Interviewer: What surface of the target does this binder cover?

Designer: Mainly one face of a helix, where hydrophobic side chains alternate with polar and charged ones, plus a neighbouring helix and loop. The target is an HTH MerR-type domain-containing protein from Actinomycetes. Every structure and outcome here is computed, with no experimental confirmation.

Interviewer: The target sequence is: MAENPANPENPADPENSAGPDIPQTSAANLDDEDFPAYTIGRAAELLGATPGFLRSLDEAQLITPQRSEGGHRRYSRYQLRLAARARELVDNGTSLEAACRIIILEDQLAEAQRINAELTASAEEG

The starting binder, a nanobody, is: QVQLQESGGGLVQAGGSLRLSCAASGSNVGYYSMGWYRQAPGKQREFVAISIAVGTKYAGSVKGRFTISRDNAKNTVYLQMNSLEPEDTAVYYCNVRFLGQEYWGQGTQVTVSA

The predicted pose of the binder on its target:
């Protein structure tokens, strides 16, 4: 009972259709920045913010957390970094709506610049 | 957090057309940078096309033949591939980027016979 007879080298299977990998909730999940590890209360505590602030970011569509089976918001480390940035803007006098729009526009600009730089660099020297 | 499902690949003769689709599942909407990359056997994955908020960009090898479009209501991006050539044969991958996060689909095979 201690061992699983799973044989990754099963020649009867068409190797290209292995079953889905289900991430562990242990060390592998800690390495995944997108893993939704934090409840809204824990996330608010880490940010020094309120749960209401985090809900407002969801309403503004900057951060849309996954939901647990009970319907509770769960946040990833990546989402906490975005929330911290939004909080910084708000603390410096920017409205929440404007802060979210600024962050989104900055991302869109960075994407456009990245793609242009890649296309220009690869276009040629000829 | 975001899952991507590509479809529409297949076998087509040179000069033919295919339309790829990539549906994103998740709660985010129209802010995604959504695009397509491809990888031929033994080659590195290469950029094909991308739709960003302010427009579209294409690799030089596909410009004029491929058209990217999106339906934000369905969180779906499309790649219309016309005038296909054998060198377009590859696995085509959907790519989505938002706020420093990047997600990839599982890929769909496109094979163009001479």
């Amino acid at each position: 009972m201690a061992e699983n007879p799973a044989n990754p080298e099963n020649p009867a299977d068409p190797e290209n259709s292995a079953g889905p990998d289900i991430p562990q909730t242990s060390a592998a999940n800690l390495d995944d920045e997108d893993f939704p590890a934090y409840t809204i209360g824990r996330a608010a505590e880490l940010l020094g913010a309120t749960p209401g602030f985090l809900r407002s970011l969801d309403e503004a569509q900057l951060i849309t957390p996954q939901r647990s089976e009970g319907g509770h918001r769960r946040y990833s480390r990546y989402q906490l970094r975005l929330a911290a940035r939004a909080r910084e803007l708000v603390d410096n006098g920017t409205s929440l709506e404007a802060a979210c729009r600024i962050i989104i526009l900055e991302d869109q600009l960075a994407e456009a610049q990245r793609i242009n730089a890649e296309l220009t660099a690869s276009a040629e020297e000829g | 957090q975001v899952q991507l499902q590509e479809s529409g690949g297949g076998l087509v003769q040179a000069g033919g057309s295919l339309r790829l689709s990539c549906a994103a599942s998740g709660s985010n909407v129209g802010y995604y940078s959504m695009g397509w990359y491809r990888q031929a056997p033994g080659k590195q994955r290469e950029f094909v096309a991308i739709s960003i908020a302010v427009g579209t960009k294409y690799a030089g090898s596909v410009k004029g033949r491929f058209t990217i479009s999106r339906d934000n209501a369905k969180n779906t991006v499309y790649l219309q591939m016309n005038s296909l050539e054998p060198e377009d044969t590859a696995v085509y991958y959907c790519n989505v980027r938002f706020l420093g996060q990047e997600y990839w689909g599982q890929g769909t095979q496109v094979t163009v016979s001479a």

Numbering runs sequentially along each chain, without an antibody scheme. Each mutant is compared with the parent, the best design so far. What does binder Tyr103 to Leu do?

Designer: Tyr103, in CDR3, has no lasting contact with the target. Predicted affinity is essentially unchanged, and the parent stays. Leucine makes no steady contact either, which probably explains the indifference.

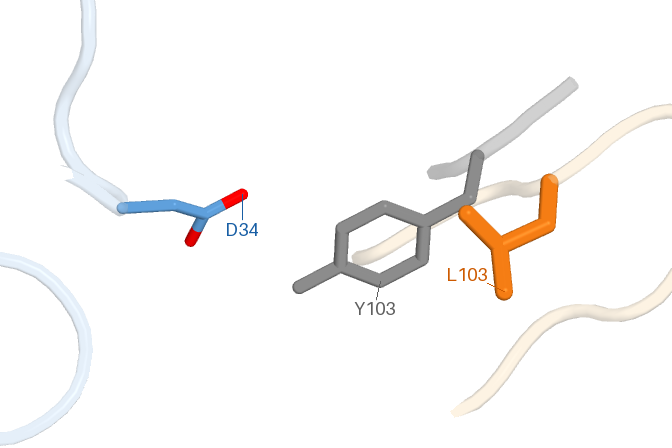
Binder Tyr103 to Leu and target Asp34, with the old side chain gray, the new one orange and the target blue. Each close-up shows one of several predicted models, with close polar atoms joined by dashes; some don't hold up in repeat predictions, and the text doesn't count them.

Interviewer: And Tyr58 to Phe with Arg97 to Asn?

Designer: Tyr58 in CDR2 grazes target Leu119, while Arg97 in CDR3 forms a salt bridge with target Glu111, near the like-charged Arg114. Predicted affinity falls, and the mutant cannot be placed reliably. Losing the salt bridge is a plausible cause, though the two replacements are not separated.

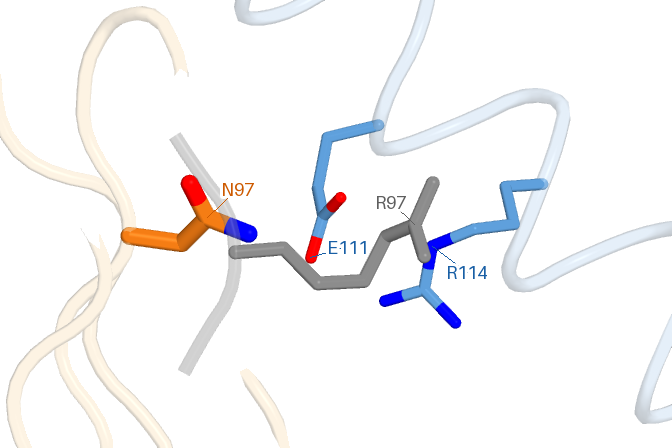
Binder Arg97 to Asn, with target Glu111 and Arg114.

Interviewer: What about Ser33 to Gln with Leu99 to Phe?

Designer: Ser33 in CDR1 rests against target Glu111. Leu99 in CDR3 nestles among target Leu62, Leu82, Ile103 and Asp107, with a backbone hydrogen bond to the last. Predicted affinity falls sharply, leaving no dependable binding geometry. Both side chains grow, so either could crowd its site.

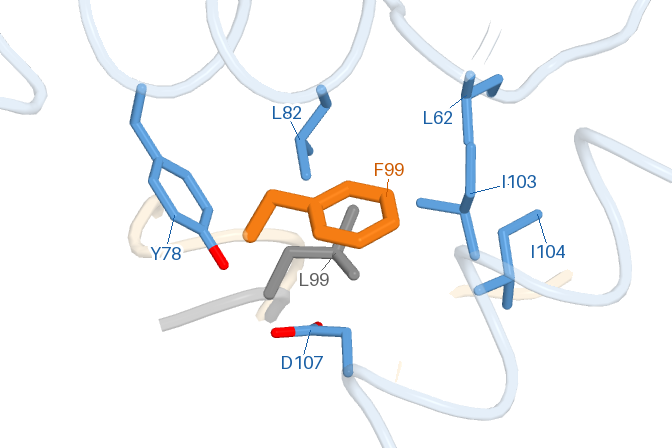
Binder Leu99 to Phe, with target Leu62, Leu82, Ile103 and Asp107.

Interviewer: How does Phe98 to Pro fare?

Designer: Phe98, in CDR3, lies against target Ile104. There is a large fall in predicted affinity, and the complex becomes uncertain. Proline removes the aromatic surface and restricts the backbone, which may also displace the binder's adjacent Leu99.

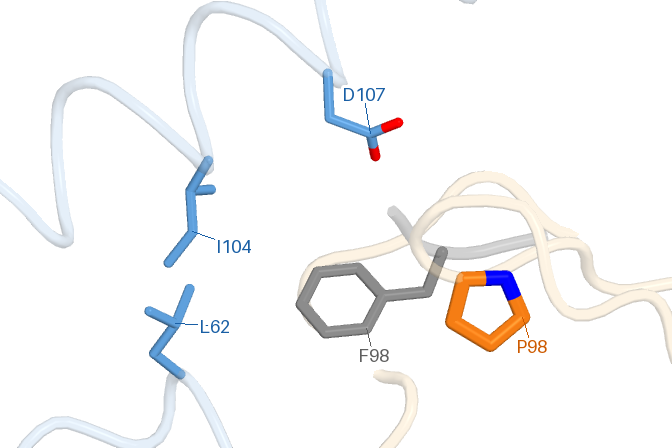
Binder Phe98 to Pro, overlaid on the parent's pose, with target Leu62, Ile104 and Asp107.

Interviewer: And Gly100 to Leu?

Designer: This CDR3 glycine only brushes target Tyr78 and Asp107. Predicted affinity falls, with no trustworthy pose to inspect. The loop may need glycine's backbone freedom or lack room for leucine.

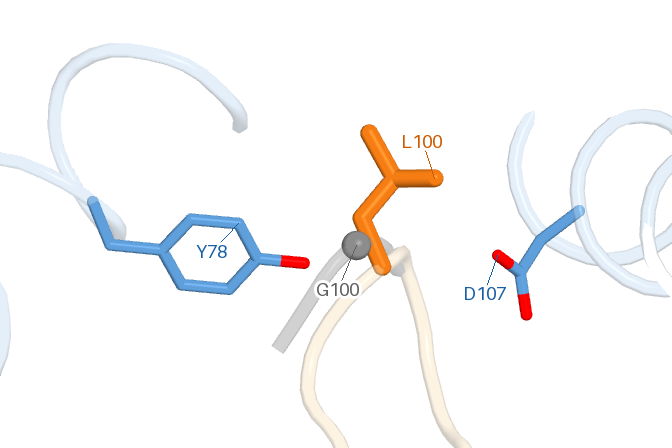
Binder Gly100 to Leu, with target Tyr78 and Asp107.

Interviewer: What comes of Phe98 to Val with Leu99 to Asp?

Designer: The parent's pair covers target Ile104 and the patch around Leu62, Leu82 and Ile103. Predicted affinity falls steeply, and no convincing arrangement emerges. Burying a carboxylate among hydrophobic residues beside target Asp107 should be costly, although the lost ring may also contribute.

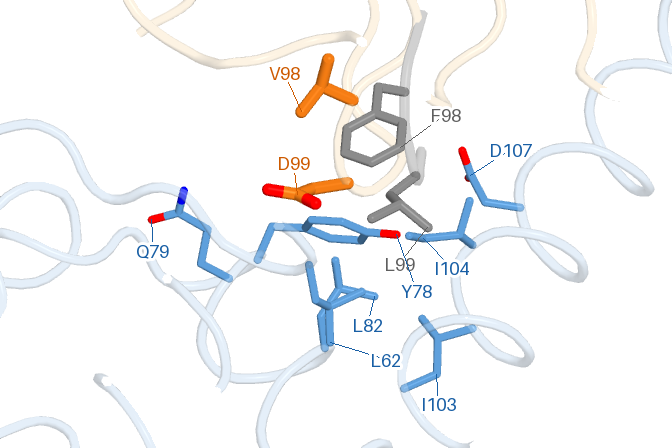
Binder Phe98 to Val and Leu99 to Asp, with target Leu62, Leu82, Ile104 and Asp107.

Interviewer: In CDR1, what about Asn28 to Thr with Tyr31 to Leu?

Designer: Asn28 skims target Gln61, and Tyr31 leans on target Ile104. Predicted affinity falls, and the binder's placement is unresolved. Leucine could in principle suit an isoleucine neighbour, so the contacts offer no clear explanation.

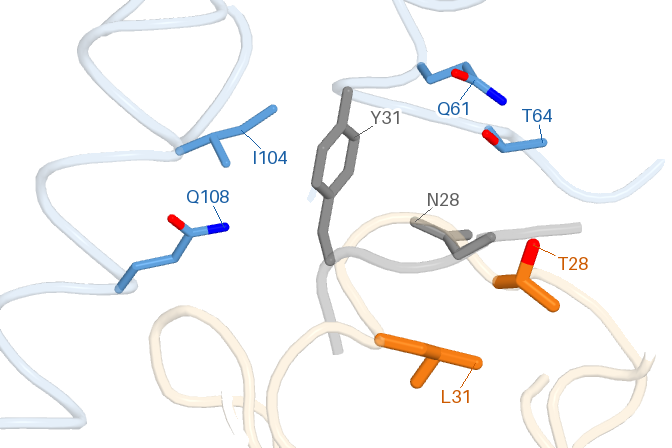
Binder Asn28 to Thr and Tyr31 to Leu, overlaid on the parent's pose, with target Gln61 and Ile104.

Interviewer: And in CDR2, Ile52 to Thr with Lys57 to Asp?

Designer: Ile52 touches target Ala112. Lys57 lies along target Ile115 and Leu119 and hydrogen bonds to Asn116. Predicted affinity falls, without a reliable pose. Both replacements are smaller and offer less hydrocarbon, probably covering this hydrophobic stretch less well.

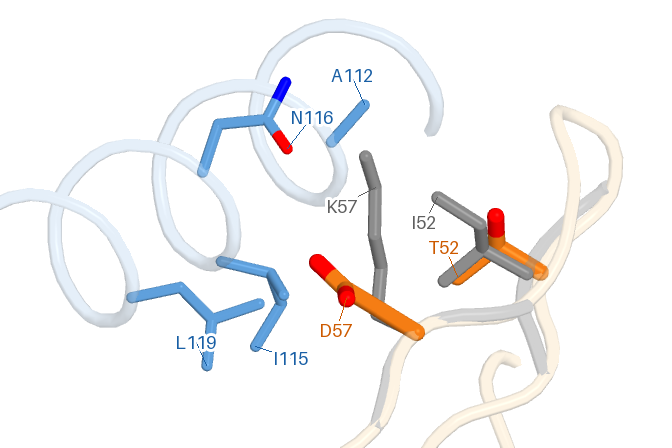
Binder Ile52 to Thr and Lys57 to Asp, overlaid on the parent's pose, with target Ala112, Ile115, Asn116 and Leu119.

Interviewer: What does Gln101 to Arg do?

Designer: Gln101, in CDR3, has no steady partner on the target. Predicted affinity rises sharply, and this mutant becomes the parent. Arg101 forms salt bridges with target Glu33 and Asp34 and lies against Tyr78. Elsewhere, binder Ser33 gains a hydrogen bond to target Glu111. Arginine's length and positive charge appear to recruit an acidic loop as an extra anchor.

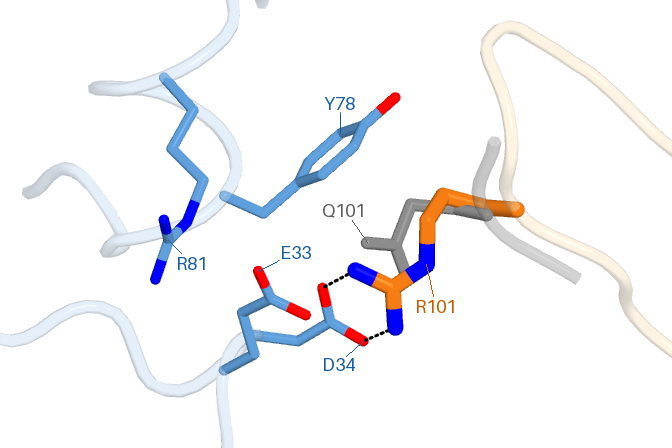
Binder Gln101 to Arg, with target Glu33, Asp34, Tyr78 and Arg81.

Interviewer: How about Tyr31 to Asn with Lys57 to Trp?

Designer: In this parent, Tyr31 contacts target Ile104, and Lys57 contacts target Ile115 and Leu119. Predicted affinity rises, so both replacements join Arg101 in the new parent. Asn31 still touches Ile104, while Trp57 spans target Ala112, Ile115 and Leu119 and hydrogen bonds to Asn116. Binder Ile52 gains target Gln108 and Glu111, binder Phe98 picks up Ile104, and binder Ala53 leaves Gln108. The broad indole plausibly covers the helix better, but neither replacement can be credited alone.

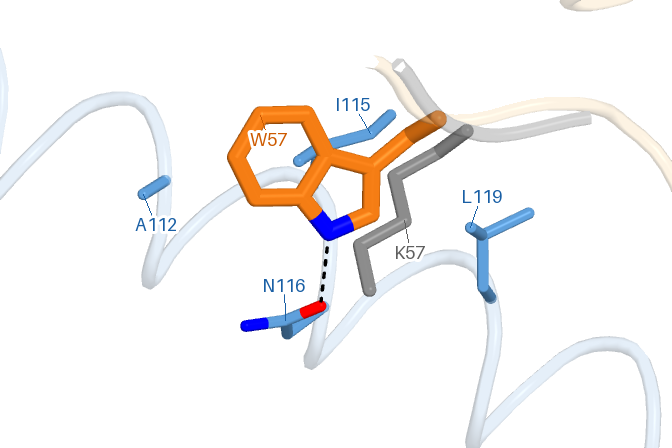
Binder Lys57 to Trp, with target Ala112, Ile115, Asn116 and Leu119.

Interviewer: And Asn31 to Asp with Leu99 to Ile?

Designer: Asn31 touches target Ile104. Leu99 now contacts target Leu82 and Asp107, with backbone hydrogen bonds to Tyr78 and Asp107. Predicted affinity falls. Yet Ile99 keeps those interactions and adds target Leu62, Ile103 and Ile104, while Asp31 retains its contact and forms a salt bridge with the target's own Arg101. The cost may lie elsewhere, as binder Asn28 loses target Gln61 and binder Ile52 loses target Gln108 and Glu111. Local gains need not improve the whole interface.

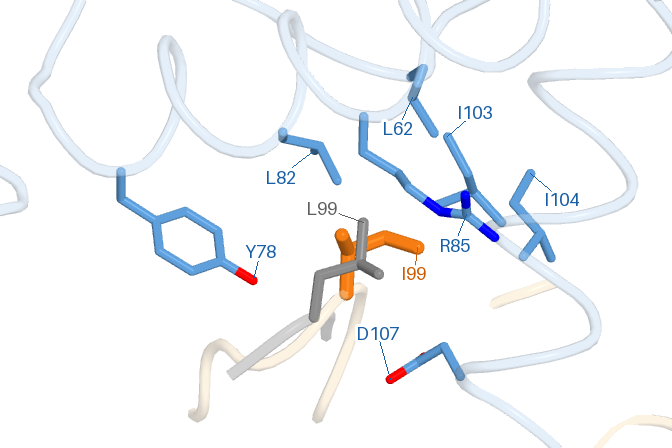
Binder Leu99 to Ile, with target Leu62, Tyr78, Leu82 and Asp107.

Interviewer: What happens with Trp57 to His and Leu99 to Asn?

Designer: Trp57 covers the target helix from Ala112 to Leu119, and Leu99 sits against target Leu82 and Asp107. Predicted affinity falls a long way. His57 retains only Ile115. Asn99 keeps its packing partners but loses the backbone hydrogen bond to target Tyr78. A smaller ring and a polar amide in a hydrophobic site could each be responsible.

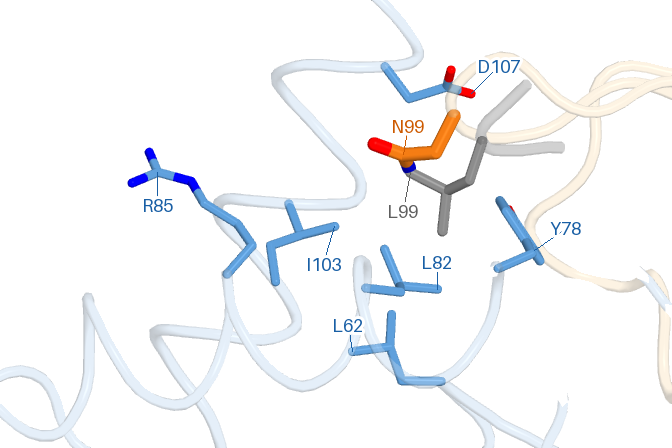
Binder Leu99 to Asn, with target Leu62, Tyr78, Leu82 and Asp107.

Interviewer: And Asn31 to Gln with Glu102 to Asp?

Designer: Asn31 meets target Ile104, while Glu102 in CDR3 has no persistent target contact. The fall in predicted affinity is large. Gln31 still meets Ile104, and Asp102 remains unengaged. Binder Gly100 gains a backbone hydrogen bond to target Asp107, but framework Phe47 loses target Ile115, and binder Ile52 loses target Gln108 and Glu111. The binder may shift, though these contacts hardly explain so large an effect.

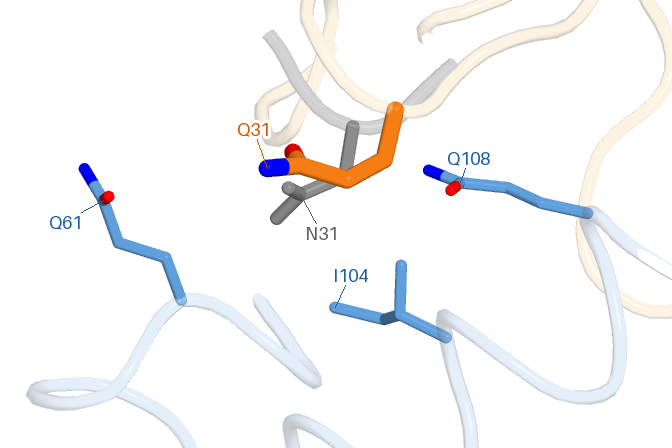
Binder Asn31 to Gln, with target Gln61, Ile104 and Gln108.

Interviewer: What does Phe98 to Pro do in this parent?

Designer: The ring again rests on target Ile104. Predicted affinity falls sharply. Pro98 merely grazes target Tyr78 and Asp107, and although binder Asn31 gains a backbone hydrogen bond to target Gln108, binder Asn28, Ile52 and Trp57 all lose packing. The agreement across parents suggests that the ring, or the backbone shape it permits, helps seat the binder.

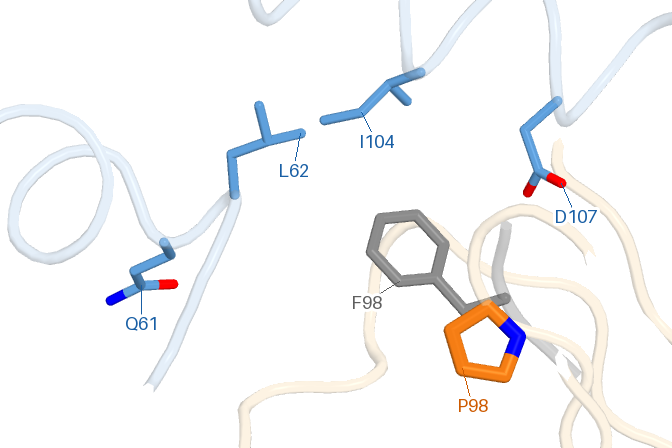
Binder Phe98 to Pro, with target Gln61, Leu62, Ile104 and Asp107.

Interviewer: How about Ile52 to Leu?

Designer: Ile52 fits against target Gln108, Glu111 and Ala112. Predicted affinity falls. Leu52 keeps the latter two but no longer reaches Gln108, which instead makes backbone hydrogen bonds with binder Asn31 and Ala53. Since size and hydrophobicity barely change, the position of the side chain's branch probably matters.

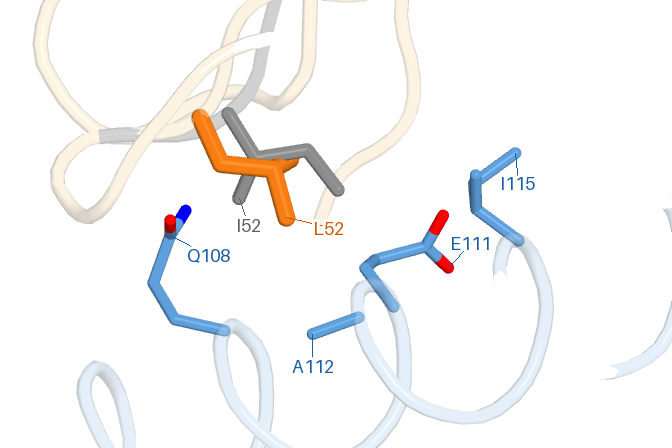
Binder Ile52 to Leu, with target Gln108, Glu111, Ala112 and Ile115.

Interviewer: And Asn28 to Thr by itself?

Designer: Asn28 lies against target Gln61. Predicted affinity holds about level, and the parent is kept. Thr28 makes the same contact, so either small polar residue seems adequate. That points toward Tyr31 to Leu in the earlier pairing, though the parent there is different.

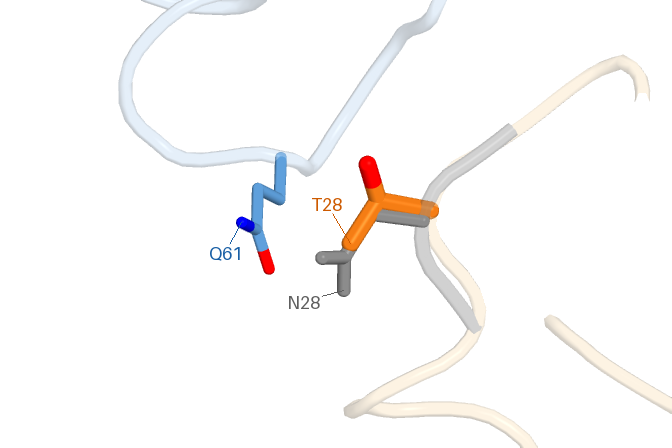
Binder Asn28 to Thr, with target Gln61.

Interviewer: What about Arg97 to Lys with Arg101 to Tyr?

Designer: Arg97 pairs with target Glu111 and touches Arg114, while binder Arg101 bridges to target Glu33 and Asp34 and touches Tyr78. Predicted affinity falls. Lys97 preserves its salt bridge but loses the packing against Arg114, and Tyr101 keeps only Tyr78. Releasing the acidic loop is the likeliest cause, although lysine may share the blame.

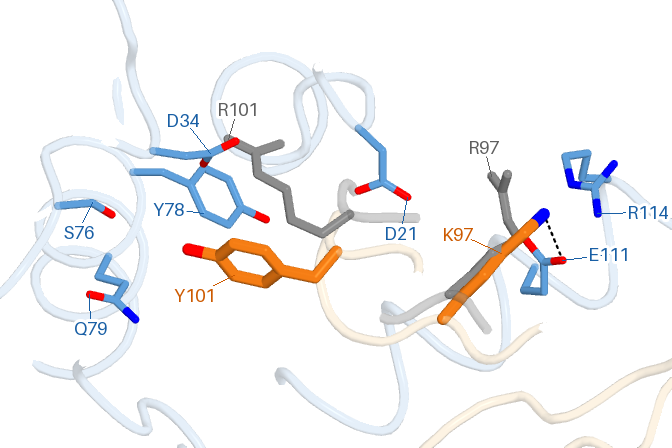
Binder Arg97 to Lys and Arg101 to Tyr, with target Asp34, Tyr78, Glu111 and Arg114.

Interviewer: And Gly26 to Ala with Asn31 to Arg?

Designer: Gly26 in CDR1 lightly touches target Thr64, and Asn31 contacts target Ile104. For this pair, predicted affinity falls. Ala26 has no stable contact, while Arg31 keeps Ile104 and hydrogen bonds to the backbone of target Gln61. Binder Asn28 and Arg101 lose their packing against target Gln61 and Asp34, respectively. Added bulk or reduced flexibility may unsettle CDR1.

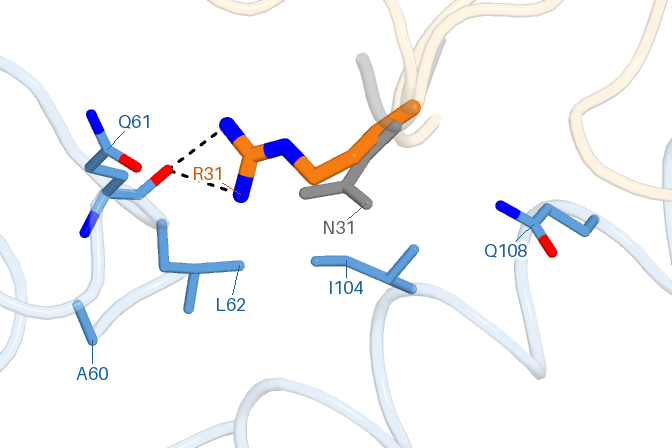
Binder Asn31 to Arg, with target Gln61, Leu62, Ile104 and Gln108.

Interviewer: What does Ile52 to Lys do?

Designer: Ile52 sits against target Gln108, Glu111 and Ala112. Predicted affinity falls steeply, and no credible pose remains. Despite the nearby glutamate, a long charged chain seems unsuited to this spot. With the threonine and leucine mutants, that suggests a need for both isoleucine's shape and its hydrophobicity.

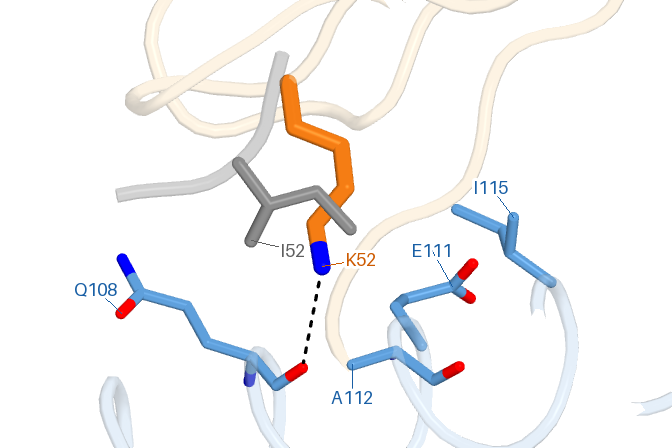
Binder Ile52 to Lys, with target Gln108, Glu111, Ala112 and Ile115.

Interviewer: Which design comes out best overall?

Designer: The one carrying Tyr31 to Asn, Lys57 to Trp and Gln101 to Arg. Its predicted affinity is far above that of the start, and its interface is modelled with moderate confidence.

Its sequence is: QVQLQESGGGLVQAGGSLRLSCAASGSNVGNYSMGWYRQAPGKQREFVAISIAVGTWYAGSVKGRFTISRDNAKNTVYLQMNSLEPEDTAVYYCNVRFLGREYWGQGTQVTVSA

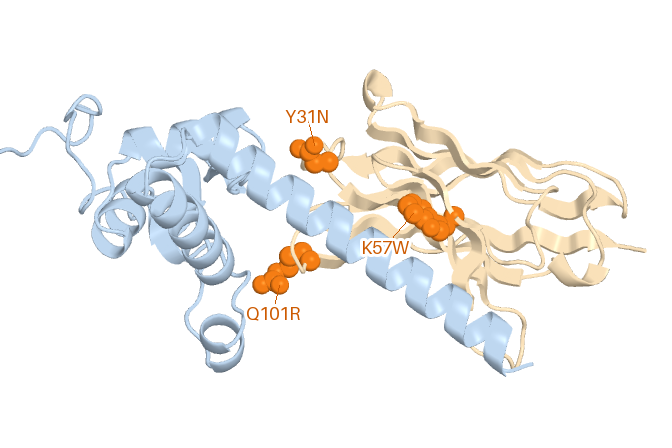
The final complex, with the target pale blue, the binder pale orange and the side chains that differ from the start as orange spheres.

Interviewer: So what does this target want from a binder?

Designer: In CDR3, the predictions favor a hydrophobic centre flanked by positive charges. Binder Phe98 covers target Ile104, and binder Leu99 sits by target Leu82 with backbone hydrogen bonds to Tyr78 and Asp107, followed by a glycine at 100. Arg97 pairs with target Glu111. Binder Arg101, the clearest single gain, reaches target Glu33 and Asp34.

Along the target helix, they favor fitted hydrophobic cover: binder Ile52 against Ala112, and a broad Trp57 over Ile115 and Leu119, supported by binder Phe47 and Ile50. In CDR1 they lean toward the small polar Asn31 and Ser33, though neither position is varied alone. Binder positions 28 and 103 tolerate the replacements tried.

They disfavor proline at 98, bulk at 100, and leucine or lysine at 52. With less certainty, because the replacements come in pairs, they also argue against polar or differently shaped residues at 99, shorter side chains at 57, and removing the positive charge at 97 or 101.